# Designing a minibinder around a loop tryptophan of a DUF2808 protein

A tryptophan sits in a loop of our target, a DUF2808 domain-containing protein from Synechococcales, offering a broad ring and a hydrogen-bond donor. The surrounding site is mostly loops too. Facing it is a 76-residue minibinder with three helices.

Target sequence: MFVKAPWQVDLVSYNTTVGQPLPEYYFTLNLDPEAGASLAGFTFQQIRGADRQFPFLLERTRAFLGRPRREGRPVPVQARFNNDTRTMTLEFPEPIPPGSTVTVSVVPWTNPIQSDTYLFQVVAFPAGADPLGSPVGVGTLRIYENTYW

Starting binder: NLPEPLRLLVEFVRLVLRVRRLPPGDPEKLSEYRREYRRLIRRYDRFKRDNPDVDPSFIHAFEHYRRKFEEAVRRH

Predicted complex (target, then binder):
């Protein structure tokens, strides 16, 4: 159980046009030095967005300490995705210690084909015998229409 | 240079978008897009046959665009 749970998630992609192939969605969490537990993983669930069917290429999932464009050491991560619930489960075999910043890059096969604001609800899980999930916040990603041909 | 599964998906996304943006009352253009669709399905079936170990998420992605194409065509 966290003593001081993560309370903010950043979501960034540098490739935000409908239908573009292999965009990278970067989810970044900061784990407070006083968190009281290591981060075992987190989930994200799509809760808004007109396209609710675009699947992820799980083999491209990767994680690292630091932030996108300022990557530190890579860390192992395992990913499972349930397209019916639109829920990604991300697990760290080596839990992330307090005081760390961690980023997971997930890769859809393509961006959604309908422009919208896409919202992903994030829940963090501490390492331990009975991990209780802690709501972190919402990651937001605007996907834009390709207006020119 | 893109691998074939990604080429198939990119072409299909473009085709879905073209059908969505097609004004009503152009049966010749719709027929052209349906022919392109059939060619994509044949390439996809051949690819699956030749690559039985392909990532299942590719199949899910392709079938997603197949459904979206069929939905777009029904509006015409």
């Amino acid at each position: 159980m966290f003593v001081k749970a993560p309370w903010q998630v950043d979501l960034v992609s540098y490739n935000t046009t409908v239908g573009q192939p292999l965009p990278e969605y970067y989810f970044t969490l900061n784990l407070d030095p006083e968190a009281g537990a290591s981060l075992a993983g987190f989930t994200f669930q799509q809760i808004r967005g007109a396209d609710r069917q675009f699947p992820f290429l799980l083999e491209r999932t990767r994680a690292f300490l630091g932030r996108p464009r300022r990557e530190g050491r890579p860390v192992p991560v395992q990913a499972r995705f349930n397209n019916d619930t639109r829920t990604m489960t991300l697990e760290f075999p080596e839990p992330i210690p307090p005081g760390s910043t961690v980023t997971v890059s997930v890769v859809p096969w393509t961006n959604p084909i309908q422009s919208d604001t896409y919202l992903f609800q994030v829940v963090a899980f501490p390492a331990g015998a009975d991990p209780l999930g802690s709501p972190v916040g919402v990651g937001t990603l605007r996907i834009y229409e390709n207006t020119y041909w | 240079n893109l691998p074939e599964p990604l080429r198939l998906l990119v072409e299909f996304v473009r085709l879905v978008l073209r059908v969505r943006r097609l004004p009503p009352g152009d049966p010749e253009k719709l027929s052209e897009y349906r022919r392109e669709y059939r060619r994509l399905i044949r390439r996809y079936d051949r690819f699956k046959r030749d690559n039985p170990d392909v990532d299942p998420s590719f199949i899910h992605a392709f079938e997603h665009y197949r459904r979206k194409f069929e939905e777009a065509v029904r509006r015409h």

All the structures and outcomes here are computed predictions, and none is a laboratory measurement.

The tryptophan is the target's Trp109. At the start, the binder's Leu6, Leu9 and Phe58 lie against it, while the rest of helices 1 and 3 reaches toward the target's Pro21, Pro55 and Ile113. Each candidate adds mutations to the best design so far, the incumbent, and is compared with it. Mutations are always in the binder.

## 1. Glu71Gln

Glu71, on helix 3, has no lasting contact with the target. Is swapping its acid for an amide favourable or unfavourable for binding?

Prediction: Neither; it looks neutral.

Gln71 stays clear of the target too, so the charge here probably matters little. The starting design remains the incumbent.

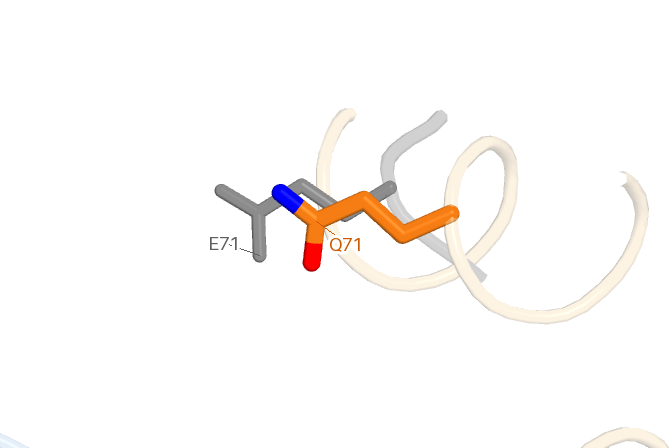
Glu71Gln, with no target residue near enough to draw; close-ups show old side chains in gray, new ones in orange and target residues in blue. Dashes in these pictures mark polar contacts in a single prediction; some don't hold up in repeat predictions, and the text doesn't count them.

## 2. Leu6Met + Arg20Asp + Arg21Lys

All three sit on helix 1. Leu6 touches the target's Pro21, Leu22 and Trp109. Arg20 rests on the target's Ile113 and hydrogen-bonds to its backbone. Arg21 forms a salt bridge with the target's Glu145, bonds to the Asn146 backbone and leans on Trp149. Do these mutations leave binding unchanged?

Prediction: No, modelled binding goes down.

Met6 lets go of Pro21, Asp20 makes no stable contact, and Lys21 keeps Glu145 and Trp149 but loses the backbone bond. A short acid is plausibly a poor substitute for arginine's reach, though any of the three could be responsible. None is kept.

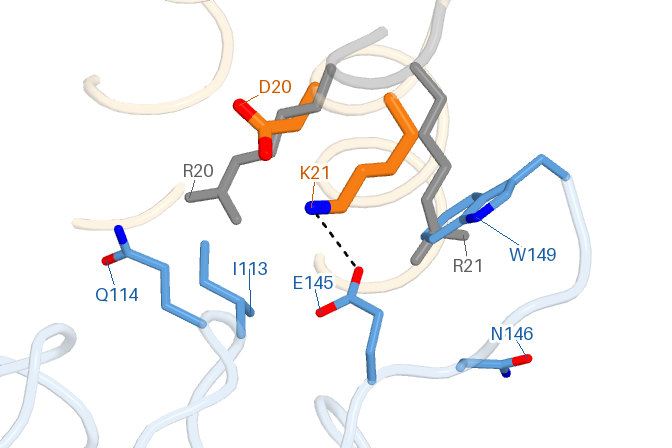
Arg20Asp and Arg21Lys beside the target's Ile113, Glu145, Asn146 and Trp149.

## 3. Leu6Phe + His60Phe + Lys68Asn

Leu6 lies against the target's Pro21, Leu22 and Trp109. On helix 3, His60 meets the target's Pro55, and Lys68 its Ile113. Is this variant a stronger binder?

Prediction: No, it is expected to be weaker.

Phe6 trades Pro21 for the target's Leu57, Phe60 adds the target's Asn83, and Asn68 still reaches Ile113. These contacts do not explain the decline, and the incumbent stays.

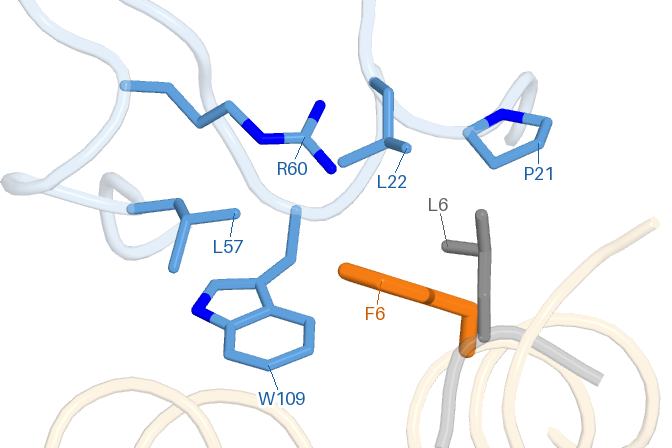
Leu6Phe among the target's Pro21, Leu22, Leu57, Arg60 and Trp109.

## 4. Ser57Met

Ser57, early in helix 3, hydrogen-bonds to the target's Trp109. Does methionine here compromise binding relative to the incumbent?

Prediction: Yes, computed binding suffers.

Met57 has no hydroxyl to offer and instead touches the target's Pro55 and Phe81. Further along the helix, His60 leaves Pro55, while His64 and Tyr65 lose their hydrogen bonds to the target's Asp51 and Thr110. A small polar side chain seems to let this helix seat properly, so serine stays.

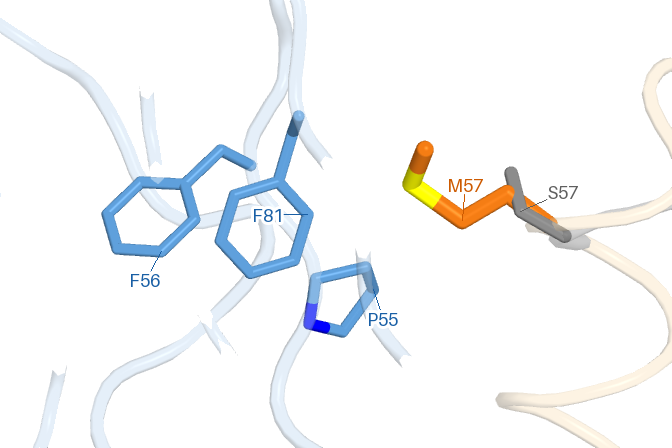
Ser57Met near the target's Pro55, Phe56 and Phe81, with the old binder overlaid on the new pose.

## 5. Pro3Met + Pro5Glu

Both prolines lie at the start of helix 1. Pro3 has no regular contact, and Pro5 only grazes the target's Trp109. With both replaced, would the binder hold on more firmly?

Prediction: Yes, more firmly in the model.

Met3 remains off the target, but Glu5 settles against Trp109, and the binder's Leu2 joins it. Proline restricts the backbone, so removing these may let the helix tip adjust to the ring. Their separate effects are unknown, and both mutations enter the new incumbent.

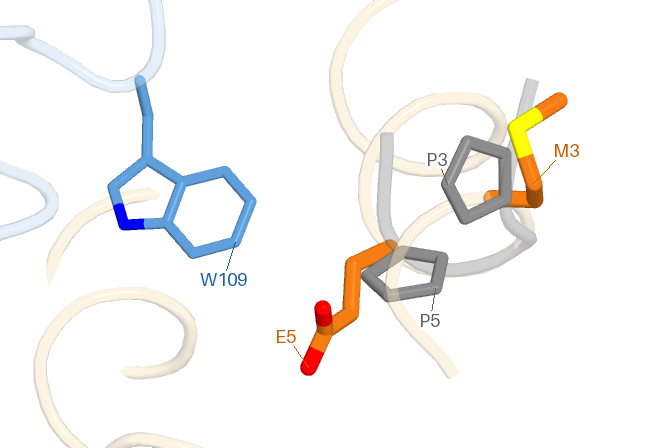
Pro3Met and Pro5Glu with the target's Trp109.

## 6. Tyr65His

Tyr65, on helix 3, hydrogen-bonds to the target's Thr110 and presses against both Thr110 and Ile113. How does a histidine variant compare in affinity?

Prediction: It is expected to outperform the incumbent.

His65 loses the hydrogen bond and merely brushes those residues, so the contacts alone do not account for the gain. Perhaps the smaller ring lets neighbouring side chains fit more comfortably. His65 is carried forward.

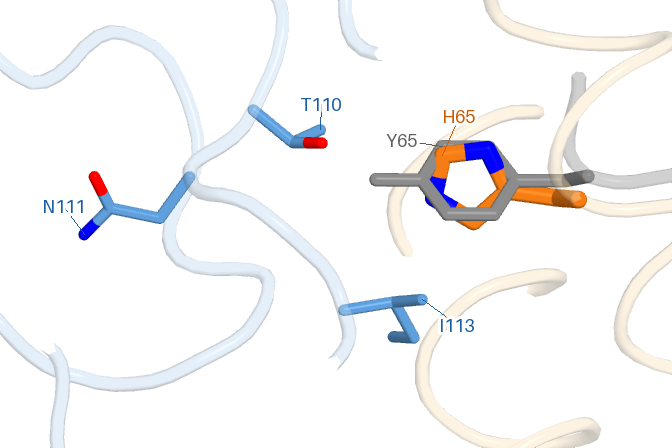
Tyr65His beside the target's Thr110, Asn111 and Ile113.

## 7. Glu5Asp + Leu9Arg + Val16Leu

On helix 1, Glu5 and Leu9 lie against the target's Trp109, while Val16 skims its Ile113. Is this combination favourable or unfavourable for binding?

Prediction: Strongly unfavourable.

The binder has no reliable modelled placement, so new contacts cannot be read. Leu9Arg is a natural suspect because it puts a charge where a hydrophobic side chain covered the tryptophan, but it is not tested alone. All three are dropped.

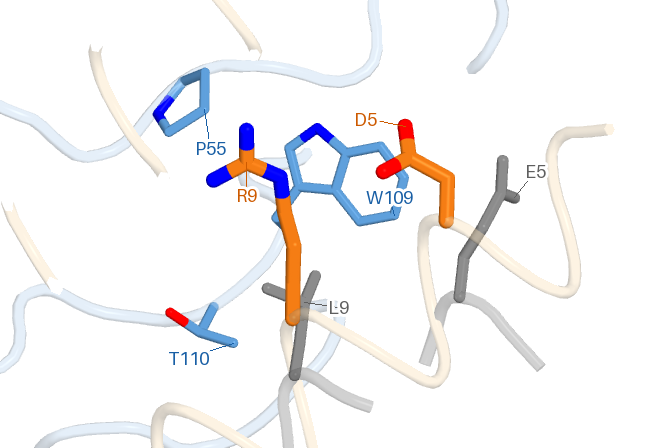
Leu9Arg and Glu5Asp near the target's Pro55, Trp109 and Thr110.

## 8. Leu2Phe + Leu17Ala

Leu2, at the tip of helix 1, touches the target's Trp109. Further along, Leu17 covers the target's Val18 and Ile113. Does this pair leave binding unchanged?

Prediction: No, computed binding falls sharply.

Phe2 spreads across the target's Leu22, Leu57, Arg60 and Trp109, whereas Ala17 touches only Trp149. The binder's Leu6 loses Trp109, and its Arg20 and Ser57 lose hydrogen bonds to the target's backbone. Shrinking Leu17 may remove a hydrophobic support for the helix. The incumbent stands.

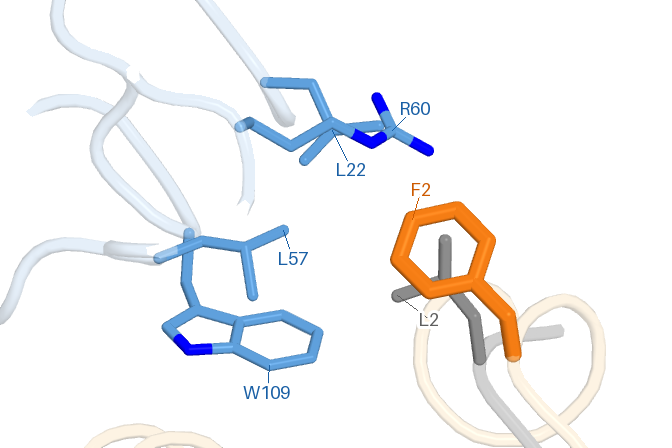
Leu2Phe with the target's Leu22, Leu57, Arg60 and Trp109.

## 9. Leu2Phe + Asp55Asn + Lys68Asn

Leu2 contacts the target's Trp109, and Lys68 its Ile113. Asp55, in the loop before helix 3, lightly touches the target's Leu57 and Trp109; in the starting model it also sits near the like-charged Glu59. Is this variant a stronger binder?

Prediction: Yes, it is modelled as stronger.

Phe2 makes the same broad contact as in candidate 8, which points to Leu17Ala as the likelier problem there. Asn55 hydrogen-bonds to the target's Glu59 and rests on Trp109, while Asn68 keeps Ile113. The binder's Val13, Arg20 and His60 also pick up the target's Thr110, Gln114 and Asn83, respectively.

Wider hydrophobic coverage and relief of charge repulsion are both plausible causes, and neither is isolated. All three mutations join the incumbent.

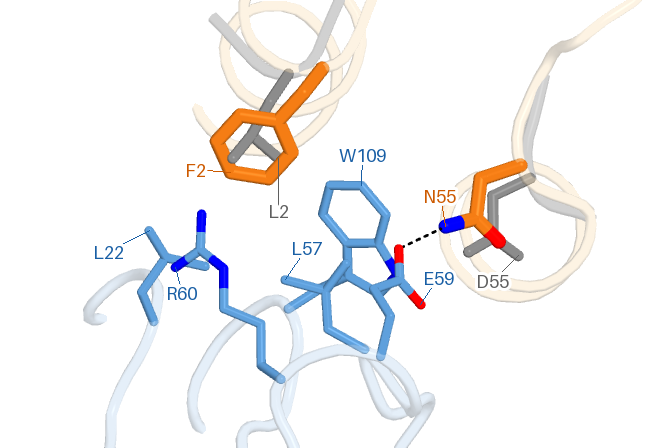
Leu2Phe and Asp55Asn among the target's Leu22, Leu57, Glu59, Arg60 and Trp109.

## 10. Ser57Arg + Ala61Leu

Ser57 now hydrogen-bonds to the target's Trp109 and the backbone of its Phe56. A helical turn away, Ala61 nestles against the target's Pro55 and Trp109. Do larger side chains compromise binding?

Prediction: Yes, binding is expected to weaken.

Arg57 gives up serine's bonds and reaches the backbone of the target's Phe81. Leu61 keeps alanine's partners, but helix 1 loses contact with the target's Leu22, Thr110 and Trp149. Together with Ser57Met, this suggests little room for bulk at position 57, although Leu61 may contribute. Neither is kept.

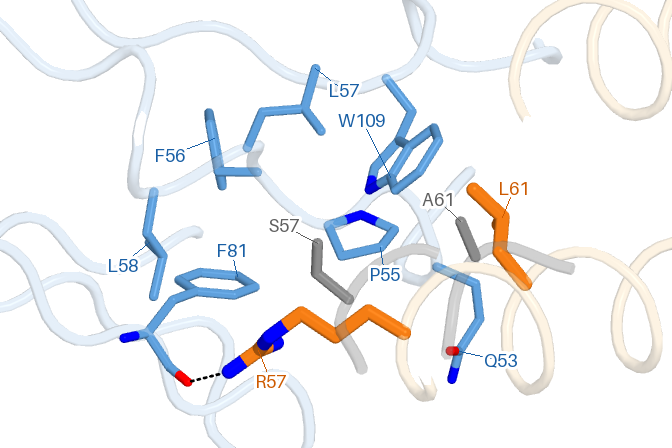
Ser57Arg and Ala61Leu near the target's Pro55, Phe56, Phe81 and Trp109.

## 11. Arg20Lys + Arg34Gln + His60Gln

Arg20 lies along the target's Ile113 and Gln114, and His60 touches and hydrogen-bonds to its Asn83. Arg34, on helix 2, has no consistent contact. Would these mutations give a firmer hold?

Prediction: No, the modelled hold is about as firm as before.

Lys20 keeps Ile113 but not Gln114, and Gln34 stays off the target. Gln60 preserves the Asn83 bond and touches the target's Pro55. The binder's Val13 and Leu17 slip off Ile113 without evident cost. Similar chemistry seems to suffice, and the incumbent remains.

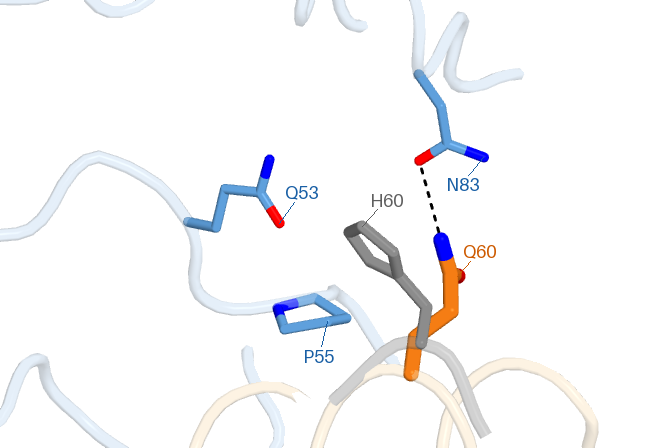
His60Gln beside the target's Gln53, Pro55 and Asn83.

## 12. Glu4Lys

Glu4 sits early in helix 1, without a persistent target contact. How does reversing its charge affect affinity?

Prediction: Computed affinity closely matches the incumbent's.

Lys4 finds no partner either, which probably explains the indifference. Glu4 stays.

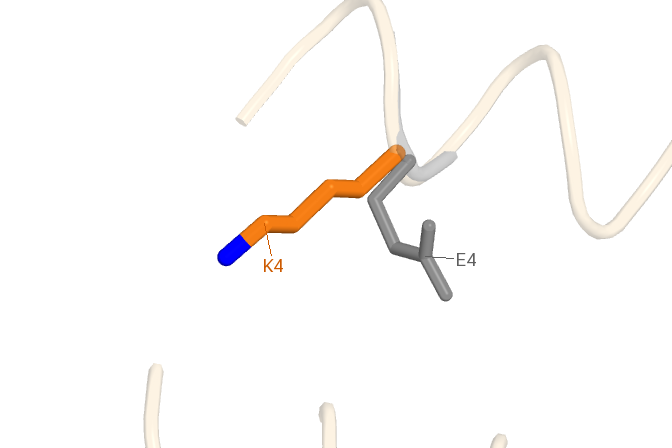
Glu4Lys, with no target residue close enough to show.

## 13. His60Gln

His60 rests against the target's Asn83 and hydrogen-bonds to it. Is glutamine, on its own, favourable or unfavourable?

Prediction: Neither; it appears neutral.

Gln60 again keeps that bond and meets the target's Pro55, while the binder's Val13 loses the target's Trp149. An amide can apparently do the polar job of histidine's ring. His60 is retained.

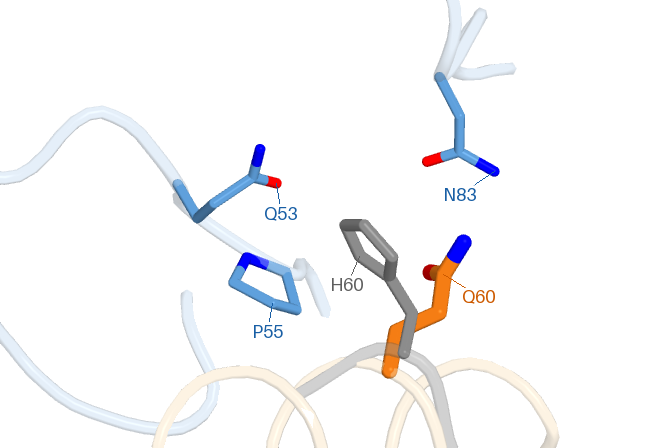
His60Gln alone, with the target's Gln53, Pro55 and Asn83.

## 14. Arg20Lys + Glu32Arg + Ile59Val

Arg20 touches the target's Ile113 and Gln114. Neither Glu32 on helix 2 nor Ile59 on helix 3 regularly meets the target. Does this set leave binding unchanged?

Prediction: Yes, essentially unchanged in the model.

Lys20 holds on to Ile113 alone, and Arg32 and Val59 remain outside the interface. So little changes at the site that a tie is understandable. None is adopted.

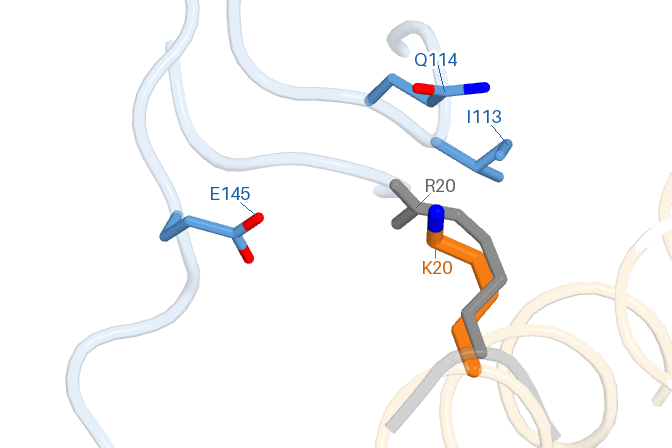
Arg20Lys near the target's Ile113, Gln114 and Glu145.

## 15. His65Tyr

His65 makes only glancing contact with the target's Thr110 and Ile113. Is the binder stronger with tyrosine restored?

Prediction: No, it is computed to be weaker.

Tyr65 recovers its bond to Thr110 and its contact with Ile113. However, the binder's Val13 and Arg14 leave the target's Trp149, and Ser57 loses its bond to the target's Phe56 backbone. Consistent with candidate 6, the larger ring may gain locally at the expense of the overall fit. His65 stays.

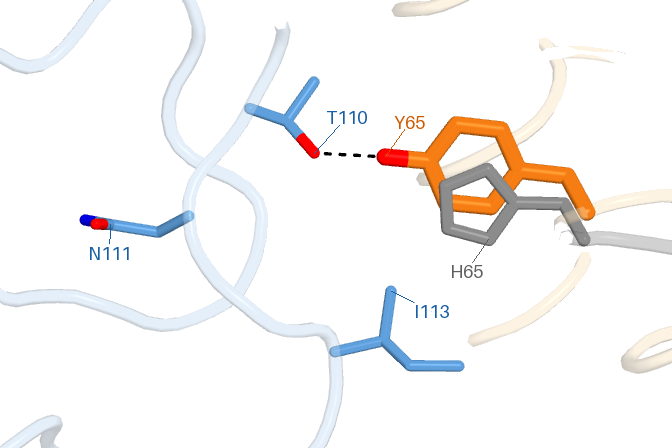
His65Tyr beside the target's Thr110, Asn111 and Ile113.

## 16. Arg20Lys

Arg20 runs alongside the target's Ile113 and Gln114. Does lysine, by itself, compromise binding?

Prediction: No, modelled binding matches the incumbent's.

Lys20 keeps Ile113 and loses Gln114, while the binder's Leu17 parts from Ile113. Lysine and arginine both offer a long, positively charged chain, which may be all this position needs. Arg20 is retained.

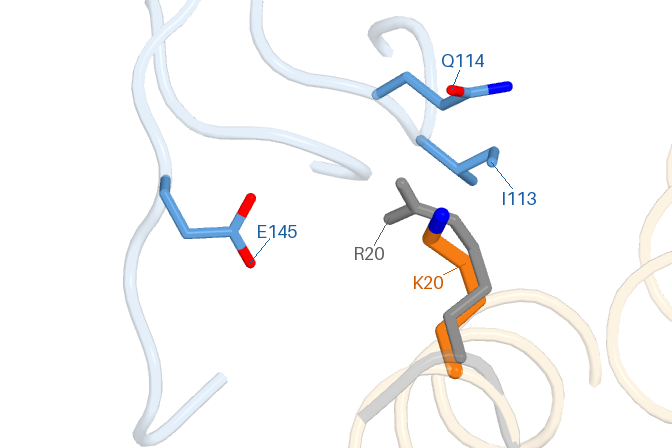
Arg20Lys alone, with the target's Ile113, Gln114 and Glu145.

## What this target wants

The best design is candidate 9, which differs from the start by Leu2Phe + Pro3Met + Pro5Glu + Asp55Asn + Tyr65His + Lys68Asn. It is predicted to bind far better than the starting design, with a confidently modelled interface.

Final binder: NFMEELRLLVEFVRLVLRVRRLPPGDPEKLSEYRREYRRLIRRYDRFKRDNPDVNPSFIHAFEHHRRNFEEAVRRH

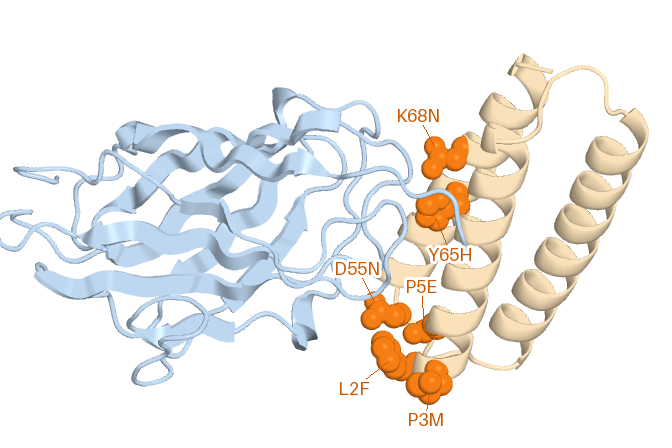
The final complex, with the target in pale blue, the binder in pale orange and side chains changed from the start as orange spheres.

The predictions favor surrounding the target's Trp109. The binder's Phe2, Leu6, Leu9, Phe58 and Ala61 supply hydrophobic cover, joined by Glu5 and Asn55, while little Ser57 supplies a hydrogen bond. Further along helix 1, hydrophobic Val13 and Leu17 meet the target's Ile113 and Trp149.

Around that core, the favored designs use matched polar groups. The binder has a neutral amide at 55 facing the target's Glu59, Arg21 facing its Glu145, and His64 facing its Asp51. Position 60 accepts histidine or glutamine, and position 20 accepts arginine or lysine.

The predictions argue most directly against methionine at binder position 57 and tyrosine at 65. Arginine at 9 or 57, alanine at 17 and aspartate at 20 also warrant caution, though each appears only alongside other mutations. Changing charges away from the interface brings no predicted gain, and an added contact is worth judging by how the rest of the binder sits afterwards.